Student: What is the target, and where does the binder sit?

Tutor: It is a TetR family transcriptional regulator from Pseudomonadota. The site is mostly helical, mixing aromatic and aliphatic side chains with charged ones. Every structure and outcome here is computed, not measured.

Student: The target sequence is: MNMLNNREKLLIEGARVVHKYGLSATSVRDIAIAAGVPLGSFTNHFPSKDAFGLEVLERYRSRSEAEVQATLLNDQLRPLDRLSAYIDSARDFLNQNQMCDGCLCGNISAEANEHSDEIVDRVVRAFADDERSIAYCLWAAVEAGDLPPDTDVEDLAGFVLSSLQGAFLVAKVRRSPEPVNRFKRVLFARLGTGCPEA

The starting minibinder, 78 residues long, is: PPDDSPEGRAEYDRRIRVAIARMRYFLEVGDLLQGLENLARRAEDYLEERPDEITDEQRAELEEVRAELLAAIEELRR

Co-folded model of the target and the binder:
Amino acid sequence: MNMLNNREKLLIEGARVVHKYGLSATSVRDIAIAAGVPLGSFTNHFPSKDAFGLEVLERYRSRSEAEVQATLLNDQLRPLDRLSAYIDSARDFLNQNQMCDGCLCGNISAEANEHSDEIVDRVVRAFADDERSIAYCLWAAVEAGDLPPDTDVEDLAGFVLSSLQGAFLVAKVRRSPEPVNRFKRVLFARLGTGCPEA
Amino acid sequence: PPDDSPEGRAEYDRRIRVAIARMRYFLEVGDLLQGLENLARRAEDYLEERPDEITDEQRAELEEVRAELLAAIEELRR
């Protein structure tokens, strides 16, 4: 019988279950059942659920990196159109299952106290990478004159990331992309008008 | 009132100053390959699009930062 090895079955099917139900809420037994492998097979391939979660996270981040390259780092787009495309791409990806799965990094962040330092640190680095890519885009907007020359780009990038993650969290609960759509409308109204309340 | 040469010149100088600052920032970050590639191209664009409208000082800075960007790109591609 020609079969995928049990480690790859765990990473393909287990990742889907972990993303959908959460790493904390998904047992090793649940992962093994989803993958169609014996329960003891998990411990043969992974020393812990957190070690498995780390490798699932790495695979998720490869897709996110390709998304960033196509949007935030795409100099063929006008600077603020890059940010718009990024938000749309992330929203549309998560909306393939009606926002119910959420952002894997955001999900892990909500459970951070239950994970090893290694997996928490990887999420910290993932957010730092995303902030730098957003900052790249915002710097291009300042250069083009689309944002004021005194814009605190690093602070604004951090705000955009945190707010987008908050929107994903609410969208997951509401099973609707509308919280992300609202975030985008409010963000771009402020970037375009530059007229905050006194 | 219509733009005049002093205001247009000031805006172009500002854009170059921001561009150089951006390039130096991402050189220090050091690991955003596609970003560094884009910024090297941006530096070349400033050097080639209006060669008579950049100062000798601006040209020297753009040439220096472009060389640093190209070196960083080569290092990341190894």
């Amino acid at each position: 019988m020609n079969m995928l090895n049990n480690r790859e079955k765990l990473l393909i099917e287990g990742a889907r279950v972990v993303h959908k139900y959460g790493l904390s809420a998904t047992s090793v037994r649940d992962i093994a059942i989803a993958a169609g492998v014996p329960l003891g097979s998990f411990t043969n391939h992974f020393p812990s659920k957190d070690a498995f979660g780390l490798e699932v996270l790495e695979r998720y981040r490869s897709r996110s990196e390709a998304e960033v390259q196509a949007t935030l780092l795409n100099d063929q787009l006008r600077p603020l159109d890059r940010l718009s495309a990024y938000i749309d791409s992330a929203r549309d990806f998560l909306n393939q299952n009606q926002m119910c799965d959420g952002c894997l990094c955001g999900n892990i962040s909500a459970e951070a106290n239950e994970h090893s330092d290694e997996i928490v640190d990887r999420v910290v680095r993932a957010f730092a990478d995303d902030e730098r890519s957003i900052a790249y885009c915002l710097w291009a907007a300042v250069e083009a004159g689309d944002l004021p020359p005194d814009t605190d780009v690093e602070d604004l990038a951090g705000f955009v990331l945190s707010s987008l993650q908050g929107a994903f969290l609410v969208a997951k609960v509401r099973r609707s992309p509308e919280p992300v759509n609202r975030f985008k409308r409010v963000l771009f109204a402020r970037l375009g008008t530059g007229c905050p309340e006194a | 009132p219509p733009d005049d040469s002093p205001e247009g010149r000031a805006e172009y100088d500002r854009r170059i100053r921001v561009a150089i600052a951006r390039m130096r920032y991402f050189l220090e970050v050091g690991d955003l390959l596609q970003g560094l590639e884009n910024l090297a191209r941006r530096a070349e664009d400033y050097l080639e699009e209006r060669p008579d409208e950049i100062t000798d000082e601006q040209r020297a800075e753009l040439e220096e930062v472009r060389a640093e960007l190209l070196a960083a790109i080569e290092e990341l591609r190894r």

What about R14K, in the binder's first helix?

Tutor: R14 hydrogen-bonds to the backbone of target V142 and E143. The mutant comes out behind in the prediction. K14 makes no lasting contact, probably because lysine keeps the charge but lacks arginine's broad array of hydrogen-bond donors.

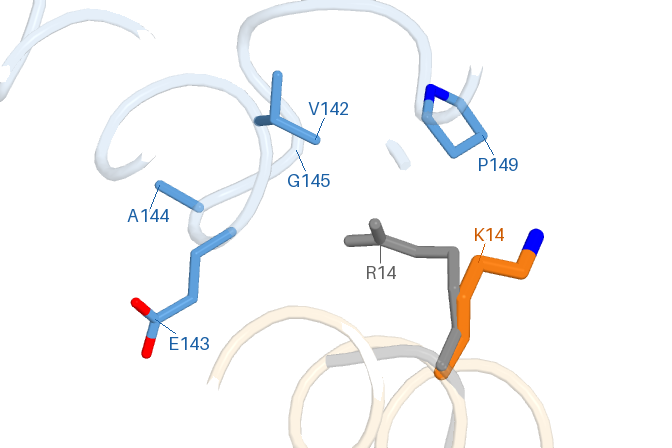
R14K near target V142, E143, A144, G145 and P149, with the old side chain gray, the new one orange and the target blue. In every panel, a dashed line is a polar contact in that particular model; the text counts only contacts that most of the models share.

Student: And V29D+Q34E?

Tutor: V29, in helix 1, rests against target R132. Q34, in helix 2, lies against target Q69 and L73 and hydrogen-bonds to their backbone. The prediction puts this mutant far behind. D29 forms a salt bridge with R132, but E34 only grazes its partners. Glutamate cannot donate hydrogen bonds as glutamine does, which may matter, though either mutation could be responsible.

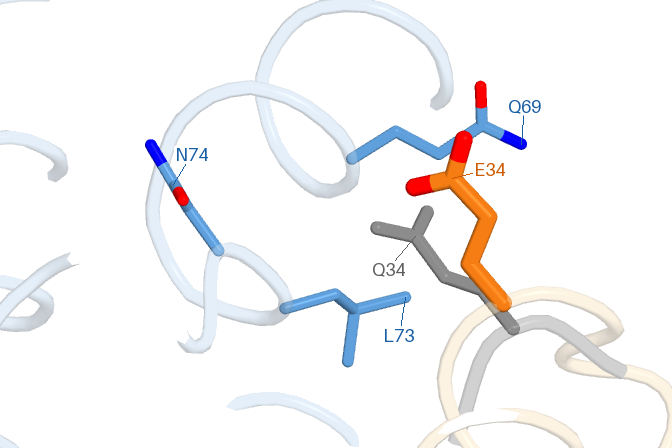
Q34E with target Q69, L73 and N74.

Student: What does A19Y do?

Tutor: A19, in helix 1, sits against target E143. This mutant falls far behind in the prediction. It has no reliable pose, so I can only infer that the ring is hard to accommodate there.

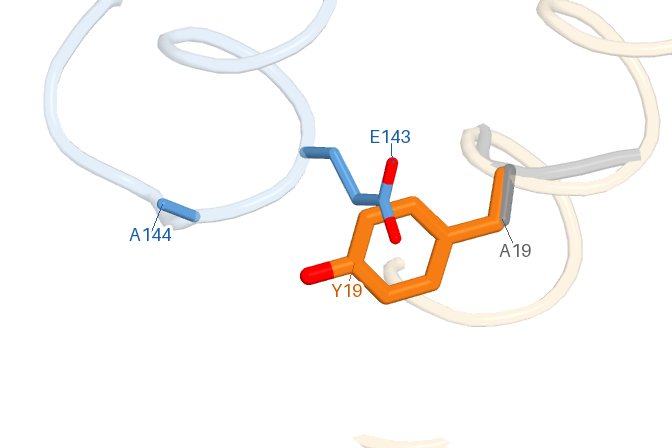
A19Y laid onto the earlier design's pose, with target E143 and A144.

Student: How about R22A+L32N?

Tutor: R22, in helix 1, touches target Y136, W139 and A140, hydrogen-bonds to Y136 and forms a salt bridge with E143, but lies near the positive R82. L32, in the loop, contacts target L73 and Y136. The pair comes out ahead in the prediction and becomes the best design so far. A22 touches just W139, N32 brushes L73 and S133, and binder N38 now leans on Y136. Relieving repulsion from R82 may outweigh the lost contacts, but neither mutation is tested alone.

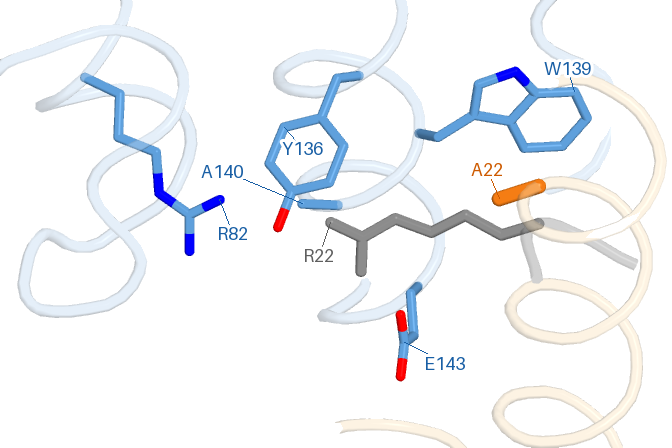
R22A with target R82, Y136, W139, A140 and E143.

Student: On that background, what about N38H?

Tutor: N38, in helix 2, hydrogen-bonds to the target's L73 backbone and to Y136, and touches D75 and Y136. Histidine lands far behind in the prediction. No dependable pose emerges; perhaps the ring cannot reproduce the small amide's bonding geometry.

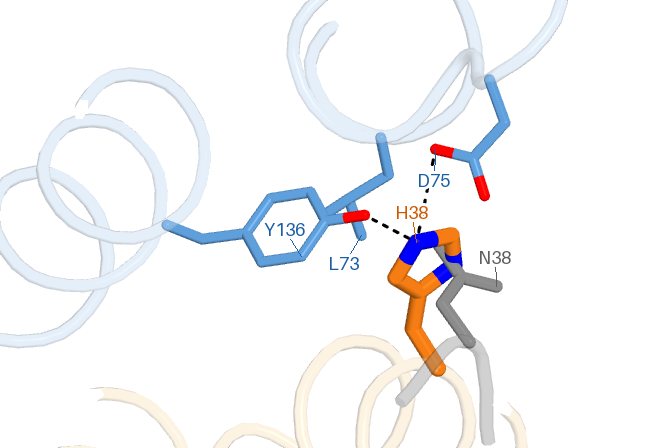
N38H with target L73, D75 and Y136.

Student: Could A19R pair with the nearby glutamate?

Tutor: A19 now only skims target E143. The mutant comes out far behind in the prediction. With no trustworthy pose there is no evidence of a salt bridge, so a complementary charge seems insufficient.

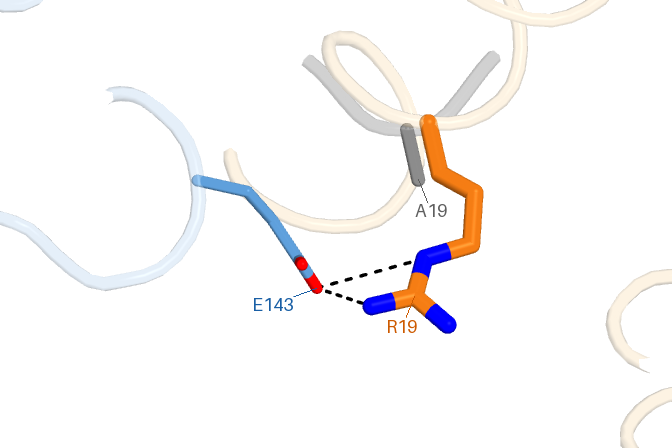
A19R with target E143.

Student: And the uncharged A19Q?

Tutor: It replaces the same light touch on E143, and it too trails far behind in the prediction. Its placement is again uncertain. Tyrosine, arginine and glutamine all reach well beyond alanine, suggesting that length is the trouble.

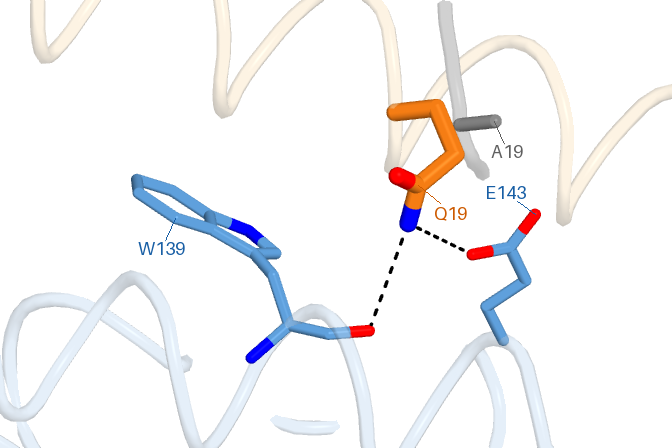
A19Q with target W139 and E143.

Student: What happens with V18Y+N32E?

Tutor: V18, in helix 1, nestles against target W139, V142 and E143, while N32 has little contact with L73 and S133. The prediction leaves this mutant far behind, with no settled pose. Tyrosine might crowd valine's niche, or E32 might add unwelcome charge beside binder D31, already near target D129. I cannot separate the two.

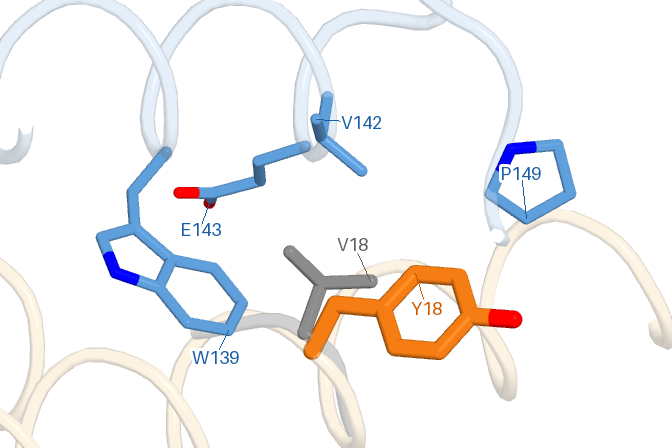
V18Y laid onto the earlier design's pose, with target W139, V142, E143 and P149.

Student: What about N38T?

Tutor: This removes the amide linking target L73 and Y136 beside D75. The mutant ends up far behind in the prediction, without a credible pose. Threonine is shorter and branched, so, together with histidine, it suggests that asparagine's particular shape matters more than polarity alone.

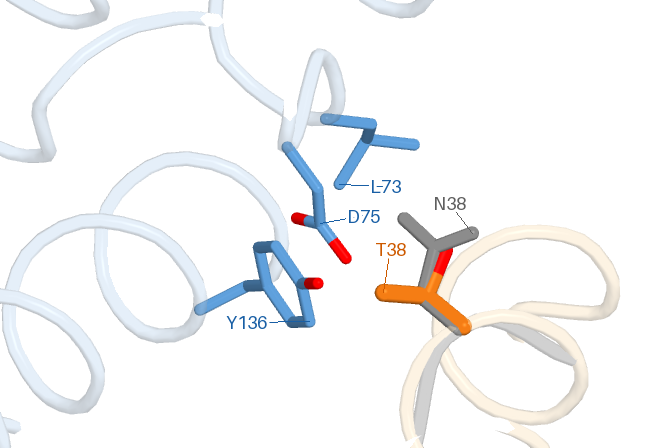
N38T laid onto the earlier design's pose, with target L73, D75 and Y136.

Student: And G35M?

Tutor: G35, in helix 2, hardly reaches target L73 and Y136. Methionine comes out ahead in the prediction, so the best design so far now carries R22A+L32N+G35M. M35 lies against Y136, which N38 stops leaning on. Binder R15 and Q34 gain hydrogen bonds to the backbone of target A144 and Q69, respectively. Methionine probably fills a gap beside the ring, and it also favors a helix more than glycine does.

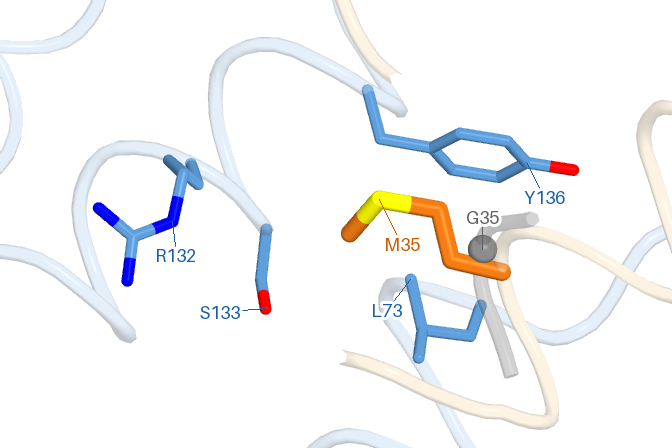
G35M with target L73, R132, S133 and Y136.

Student: How does V18F fare from there?

Tutor: V18 still touches target W139, V142 and E143. This mutant comes out behind in the prediction. F18 keeps W139 and V142 but loses E143, and binder R14 and R15 lose their bonds to the E143 and A144 backbone. The bulkier ring may nudge this stretch of helix away.

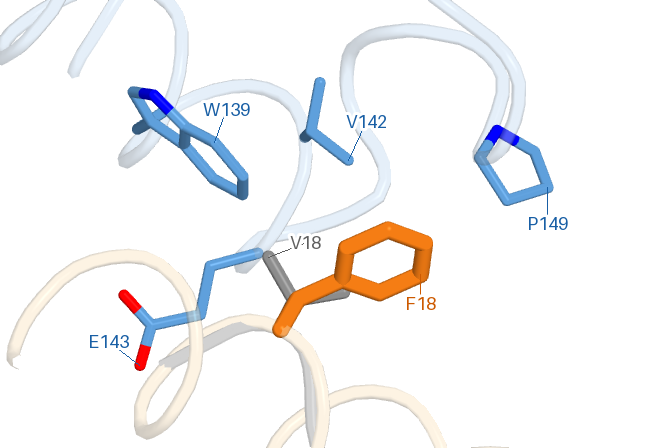
V18F with target W139, V142, E143 and P149.

Student: What about A22F?

Tutor: A22 contacts only target W139. The mutant comes out about level in the prediction and is not kept. F22 reaches Y136, W139 and A140, and binder R42 gains a salt bridge with target D75, but R15 loses its bond to A144. There is evidently room, and the gains and losses may cancel.

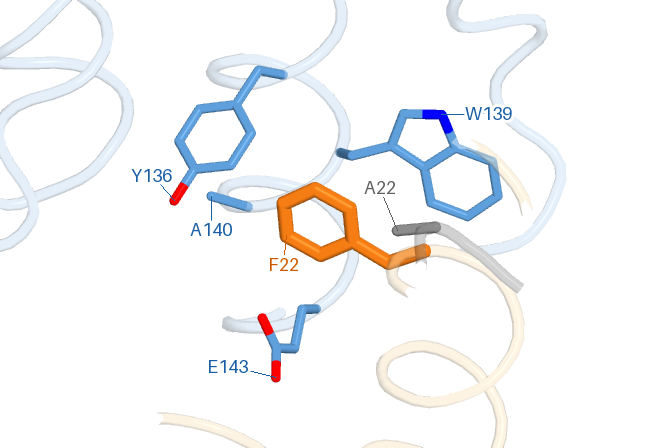
A22F with target Y136, W139, A140 and E143.

Student: And E11I+A19I?

Tutor: In helix 1, E11 grazes target E143 and G145, and A19 grazes E143. The prediction places the pair behind. I11 holds no steady contact, while I19 presses on E143, so some extra bulk at 19 can fit. However, binder R14 loses both backbone hydrogen bonds and touches target P149 instead. That loss may explain the result, whichever mutation causes it.

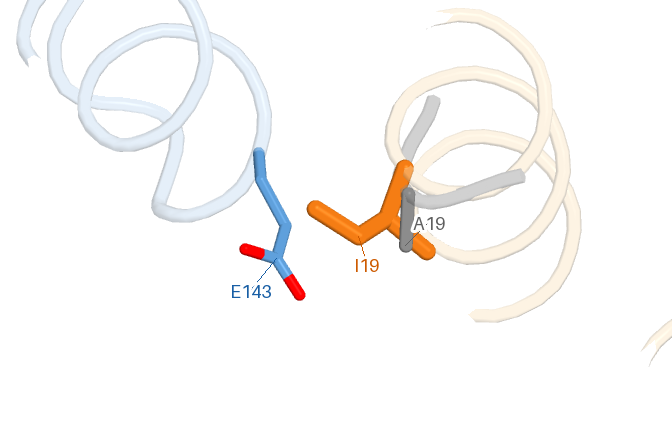
A19I with target E143.

Student: What does A22M+R42H give?

Tutor: A22 touches target W139, and R42, in helix 2, forms a salt bridge with target E143. The mutant is roughly even in the prediction, so the best design so far stands. M22 contacts Y136, W139 and A140, and H42 hydrogen-bonds to E143, while R15 again loses A144. Histidine may partly substitute for the salt bridge, though the mutations could offset each other.

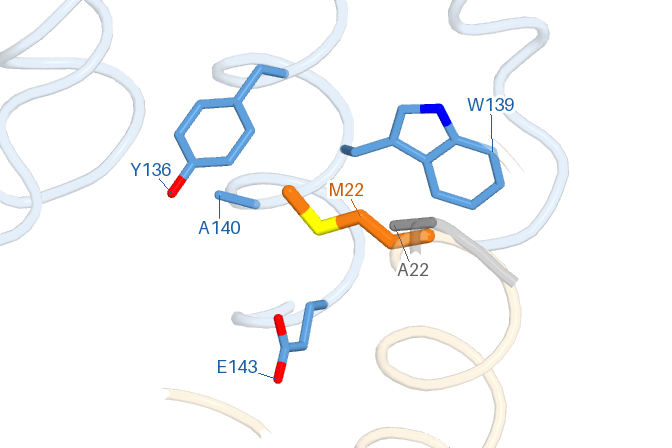
A22M with target Y136, W139, A140 and E143.

Student: And R15K+Q34L?

Tutor: R15, in helix 1, touches target E143 and bonds to the A144 backbone; Q34 contacts target Q69 and L73 and bonds to their backbone. This mutant comes out neither ahead nor behind in the prediction and is not carried forward. K15 bonds to the E143 backbone instead, and L34 keeps the packing without hydrogen bonds. So those bonds look dispensable, and the earlier Q34E may have suffered more from its charge or from V29D.

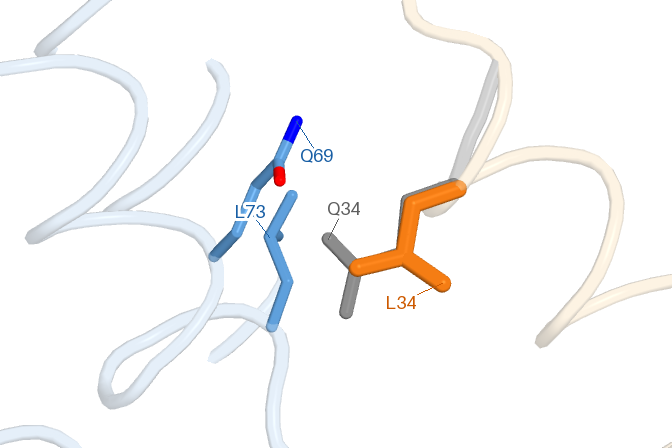
Q34L with target Q69 and L73.

Student: Which design is best overall?

Tutor: R22A+L32N+G35M, which comes out far ahead of the start in the prediction. Its sequence is: PPDDSPEGRAEYDRRIRVAIAAMRYFLEVGDNLQMLENLARRAEDYLEERPDEITDEQRAELEEVRAELLAAIEELRR

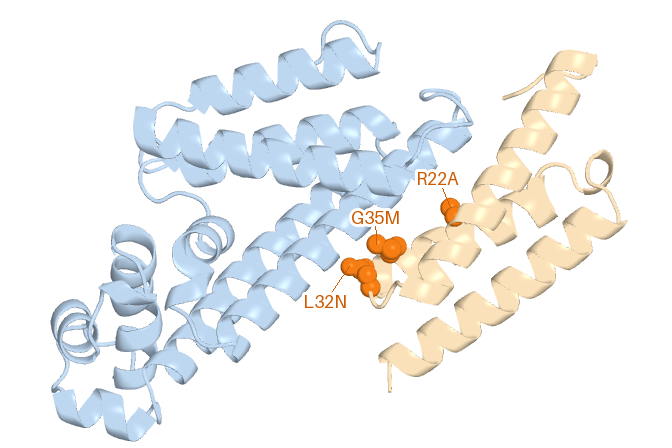
The whole final complex, with the target pale blue, the binder pale orange and side chains that differ from the start as orange spheres.

Student: So what does this target want from a binder?

Tutor: The predictions favor nonpolar cover for target Y136 and W139, supplied by binder V18, A21, A22, F26, M35 and L39. They prefer compact valine at 18, alanine at 19 and methionine over glycine at 35. Position 22 accepts small or large nonpolar side chains.

Around that patch, they favor R14 for bonding to the target backbone and N38 for linking L73 and Y136. Binder R42 and Y46 engage target E143, and Y25 engages E154, though none is varied alone. Positions 15, 34 and 42 seem more forgiving, judging from paired mutations.

They weigh against long side chains at 19, aromatic rings at 18 and replacing R14 or N38. Less certainly, they discourage positive charge at 22, near target R82, and added acids around binder positions 29 to 34.